# Designing a minibinder against a HicA family toxin

The surface we are covering belongs to a HicA family toxin from a type II toxin-antitoxin system. It runs from a set of strands and their flanking loops across to a helix. An 81-residue minibinder lays its first helix against the target's helical side, and its third and fourth across the strands and loops.

The target: MSYRDVARKLATLGCREVPRKGGGSHRKWLNPASGQSTVVPDWGSKDLKTGTVRGVVKQLGLSQIDFDAA

The starting binder: PSEQDREESDEMAILRLASAVSSSDSMERGTEFVRRNRLPPEFFDFVREVVEFRKEVEAIKAAAGGGGPAALAAALEAHNQ

Every structure here is predicted, and every verdict on binding is computed from those structures rather than measured. Each step makes one mutation in the current lead, the best binder so far, and is compared with it.

## Away from the contact surface

Does E42→K, in the binder's third helix, help or hurt? It helps predicted binding, and the mutant becomes the current lead. Neither glutamate nor lysine has a steady partner on the target. Elsewhere, binder E11 gains contacts with target W43 and L48, while binder M12 leaves target G55 and binder L15 leaves target V39. The charge reversal may act indirectly, but the contacts do not show how.

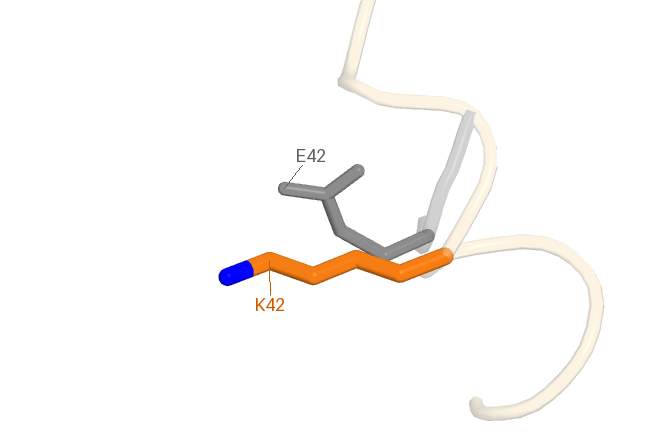
Binder E42→K, with the old side chain gray and the new one orange; target residues, blue in close-ups, are too distant to appear here. Only one of the repeated predictions is pictured each time, with dashes for its possible hydrogen bonds; some don't hold up in repeat predictions, and the text doesn't count them.

What verdict would you give D10→N, in the first helix? Favourable: predicted binding goes up, and we keep the mutation. This position also makes no lasting target contact before or after. Both steps remove a negative charge, so overall electrostatics could matter, though that is only an inference.

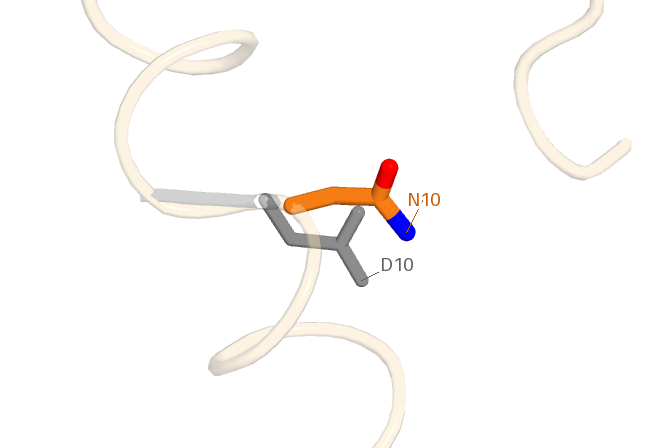
Binder D10→N, with no target residue near enough to draw.

## The third helix and the target's strands

Which direction does binding move with E56→W? Downward, in the prediction, so the current lead stands. The glutamate forms a salt bridge with target K28, whereas tryptophan rests against target V18. The pose also shifts: binder E11 loses contacts around target W43, L48 and K49, and binder Q4 and D5 engage that loop. Added nonpolar bulk seems a poor trade for the charge pair.

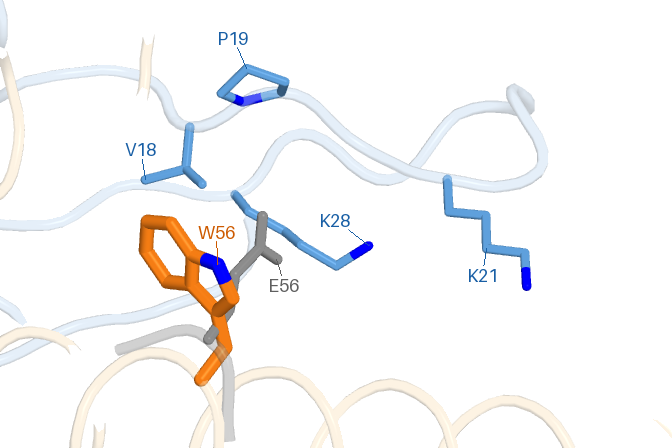
Binder E56→W beside target V18, P19, K21 and K28.

Does I60→Q help or hurt? It hurts modelled binding, and isoleucine stays. Binder I60 only grazes target L30, but glutamine loses even that, and the pose shifts with the same exchange of first-helix contacts as in the previous step. A polar amide is probably a less suitable neighbour for the leucine.

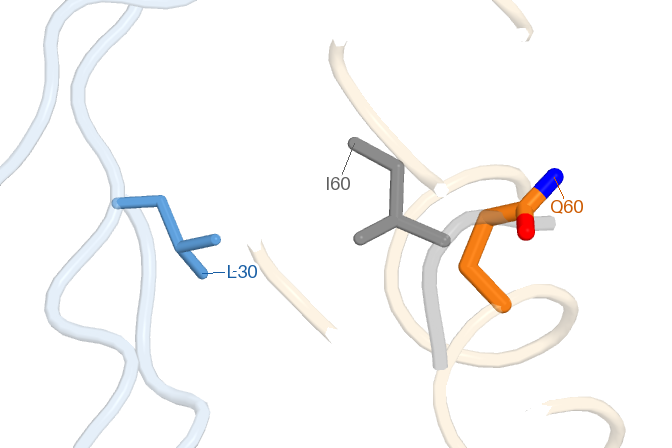
Binder I60→Q beside target L30.

## Helix against helix

How would you judge M12→I? Strongly unfavourable: predicted binding falls a long way, and we keep methionine. Both side chains lie against target G51 and T52. Nearby, however, binder I14 and L15 lose target P41, and L15 meets target G55. Isoleucine branches close to the backbone, which may disturb how the first helix seats.

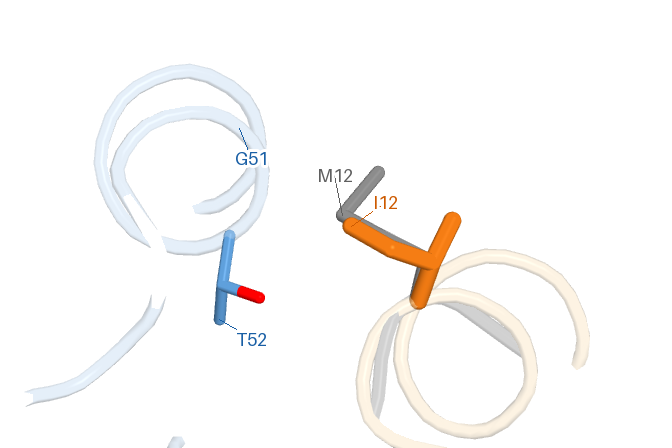
Binder M12→I beside target G51 and T52.

Which way does binding go with S19→A? The prediction moves down, so serine remains. Either residue just brushes target Q59, and the one contact lost is between binder I14 and target P41. The local contacts offer no clear explanation.

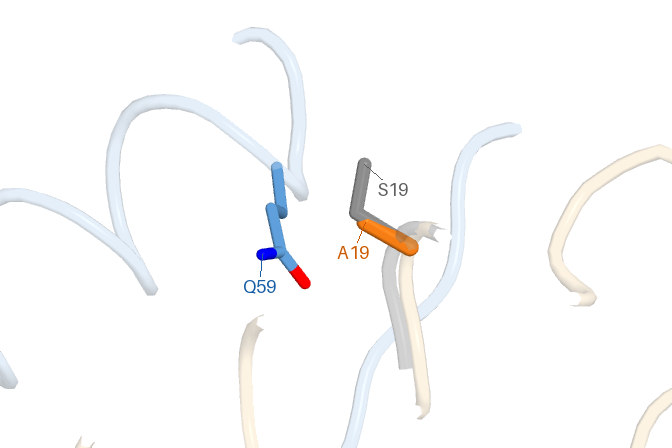
Binder S19→A beside target Q59.

## The fourth helix

Does L76→A help or hurt? It hurts predicted binding badly, and the current lead is unchanged. Leucine spans target R16, L30 and P32, while alanine scarcely reaches L30. Some first-helix contacts rearrange too, but the likeliest cause is that a methyl group leaves most of this patch uncovered.

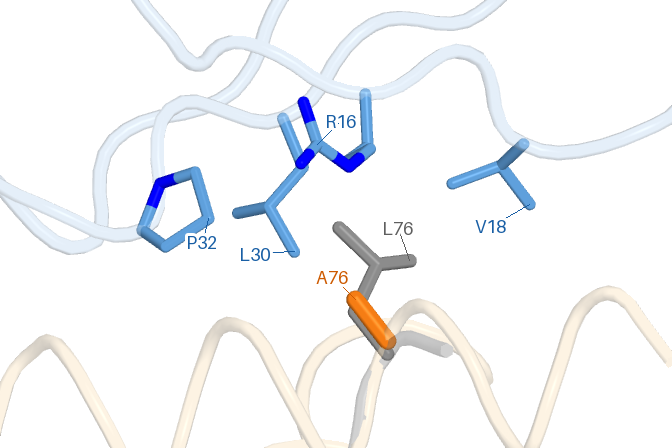
Binder L76→A among target R16, V18, L30 and P32.

## Along the first helix

What is your verdict on L15→K? Favourable: computed binding rises, and lysine joins the current lead. Leucine sits against target P41, T52 and V56, with a backbone hydrogen bond to Q59. Lysine instead hydrogen-bonds to target T38, Q59 and the backbone of V39. A site that looks hydrophobic thus has polar partners within reach of a long side chain ending in an amine.

Binder Q4 and D5 also take over from E11 at the target loop carrying W43 and K49. That exchange accompanies two earlier losses as well, so the lysine's hydrogen bonds are the more plausible source of the gain.

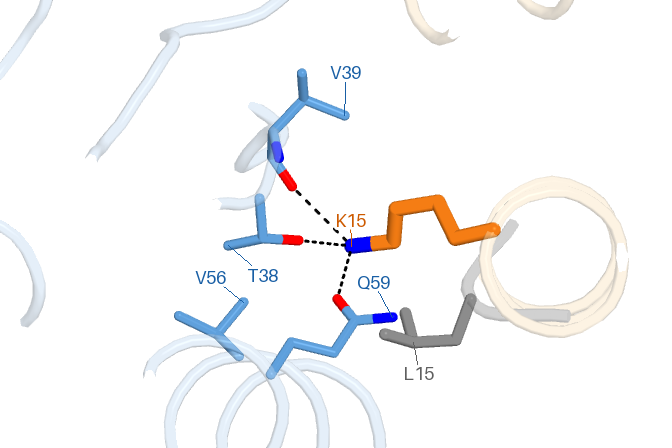
Binder L15→K with target T38, V39, V56 and Q59, the old binder laid onto the new pose.

Where does K15→V take binding? Downward, by prediction, so lysine stays. Valine contacts target G55 and V56 and has a backbone hydrogen bond to Q59, but its side chain cannot make the lysine's polar bonds. Binder Q4 and D5 lose their loop contacts, E11 returns to target W43, and binder E7 pairs with target K46. Even that new salt bridge apparently fails to compensate.

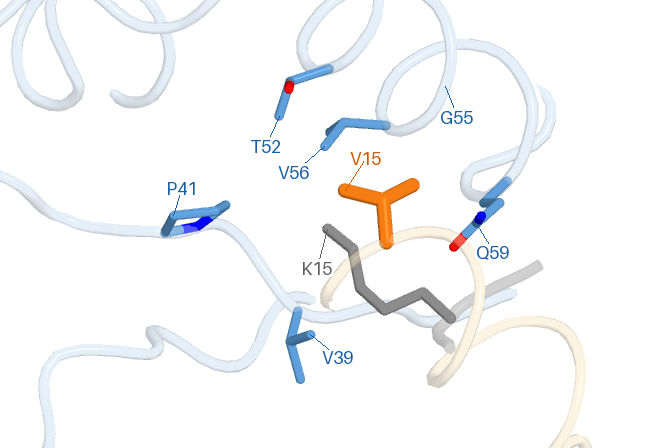
Binder K15→V with target V39, P41, T52, G55, V56 and Q59, the old binder laid onto the new pose.

Is A18→L a help or a hindrance? A help to predicted binding, and we carry it forward. Neither residue steadily touches the target. Elsewhere, binder Q4 reaches target K46 and binder E49 hydrogen-bonds to the backbone of target S25, while binder E8 and K15 lose packing against target T52 and V39, respectively. The larger side chain may adjust how the binder's helices sit together.

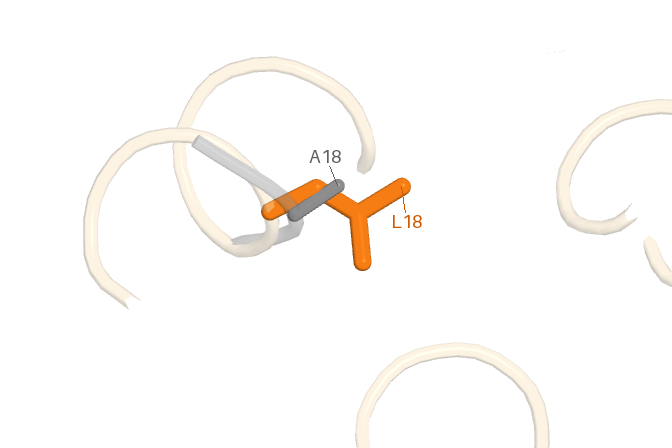
Binder A18→L, with no target residue close enough to show.

What verdict does M12→Q deserve? Neutral: modelled binding is about flat, and methionine stays. Glutamine keeps the contact with target T52 and loses G51. Like methionine, it is flexible and unbranched near the backbone, which may be why it is tolerated where isoleucine is costly.

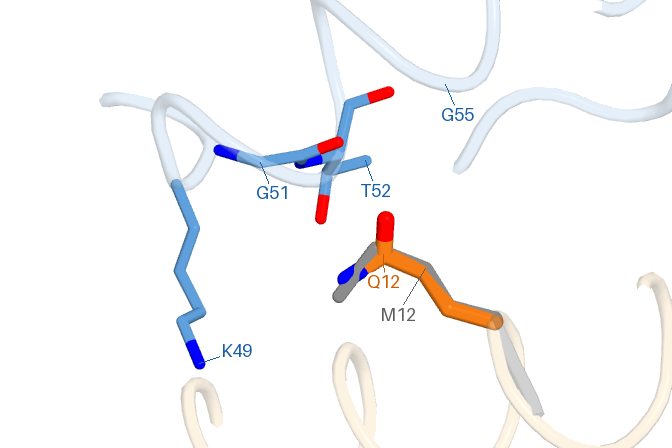
Binder M12→Q beside target K49, G51, T52 and G55.

Which direction does binding move with E8→A? Hardly anywhere in the prediction, so the current lead holds. Glutamate lies against target P41, L48 and K49 and hydrogen-bonds to W43, T52 and the K49 backbone; alanine merely skims T52. But binder Q4 now bonds to that backbone, and binder D5 forms a salt bridge with target K49. Neighbours may be covering the loss, so a well-connected residue need not be indispensable.

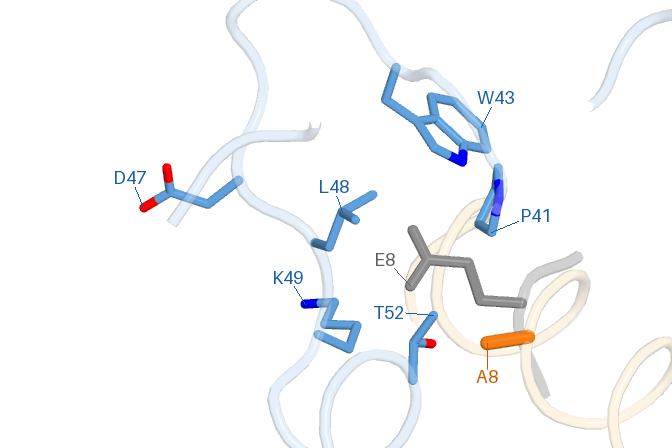
Binder E8→A among target P41, W43, D47, L48, K49 and T52.

## The strand face and the helical face

Does E56→Q help or hurt? It hurts computed binding, and we keep glutamate. The salt bridge with target K28 gives way to faint contact with V18 and K28, and binder I60 loses target L30. Glutamine is nearly the same size as glutamate, so this result, together with tryptophan's, points to the charge as what matters.

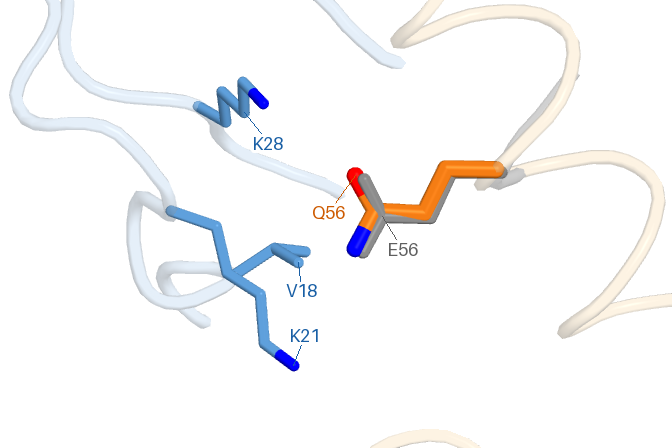
Binder E56→Q beside target V18, K21 and K28.

How would you rate M12→F? Neutral: predicted binding is little changed, and methionine again remains. Phenylalanine trades target G51 and T52 for light contact with G55 and Q59, while binder E8 settles against target T52. Since a ring is tolerated, isoleucine's problem looks more like shape than bulk, although that mutation is made in an earlier lead.

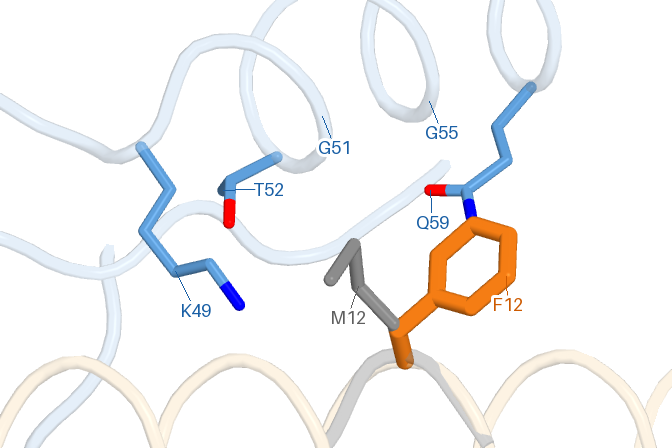
Binder M12→F beside target K49, G51, T52, G55 and Q59.

## The fourth helix and the target's loops

Which way does N80→K move binding? The prediction stays roughly level, and asparagine is retained. Lysine keeps the contact with target P19 but loses the hydrogen bond to the backbone of target E17. Binder P69, L72 and L76 gain packing as I60 loses some, so the changes may cancel.

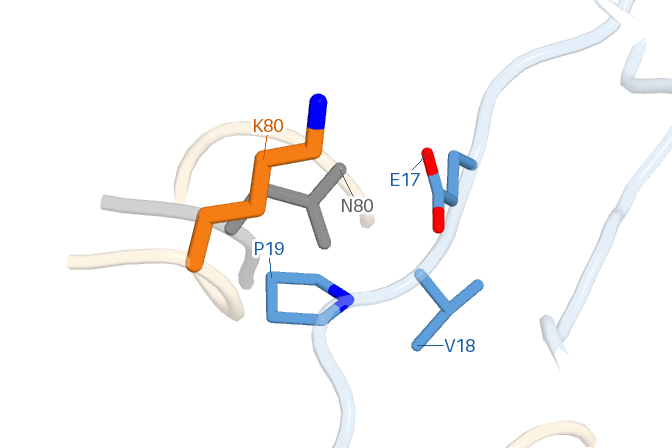
Binder N80→K beside target E17, V18 and P19.

Does L76→F help or hurt? It hurts predicted binding, so leucine stays. The ring keeps target R16 and L30 and adds E17 and V18, but loses P32. Farther off, binder E49 loses hydrogen bonds to the backbone of target S25 and H26, and binder E8 leaves target P41. Alanine seems too small here, and phenylalanine large enough to unsettle other contacts.

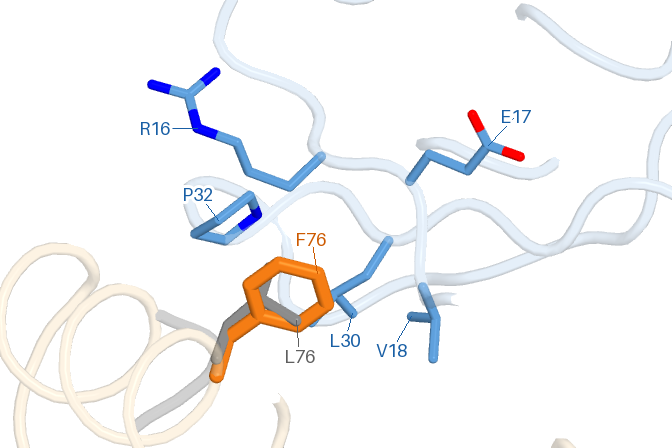
Binder L76→F among target R16, E17, V18 and L30.

## The whole interface

The best design carries E42→K, D10→N, L15→K and A18→L, and is predicted to bind far better than the start, with a confidently modelled interface.

Its sequence: PSEQDREESNEMAIKRLLSAVSSSDSMERGTEFVRRNRLPPKFFDFVREVVEFRKEVEAIKAAAGGGGPAALAAALEAHNQ

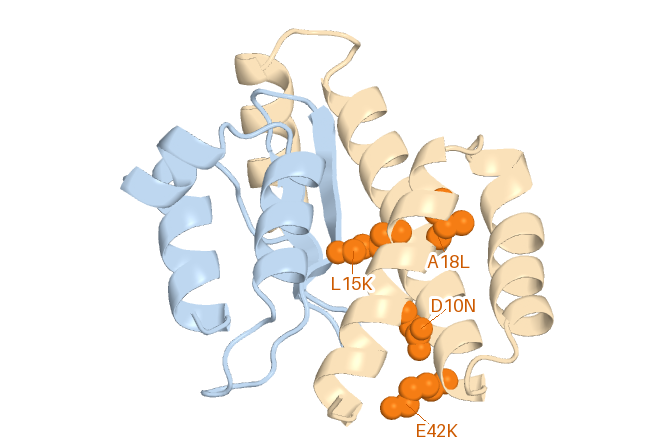
The final complex, with the target pale blue, the binder pale orange and the side chains that differ from the start as orange spheres.

So what does this target want? The predictions favour lysine at binder position 15, reaching target T38, V39 and Q59; a negative charge at binder 56, opposite target K28; and a medium-sized hydrophobe, leucine, at binder 76, over target R16, L30 and P32. Binder F46 and F53 provide aromatic packing over the strand face, and E49 bonds to target S25 and H26, though no step tests those three.

In supporting positions, the predictions favour binder I60 and S19 and, away from direct contact, N10, L18 and K42. They tolerate alanine at binder position 8, glutamine or phenylalanine at 12, and lysine at 80. They argue against leucine or valine at 15, an uncharged residue at 56, glutamine at 60 and phenylalanine at 76, and most strongly against isoleucine at 12 or alanine at 76.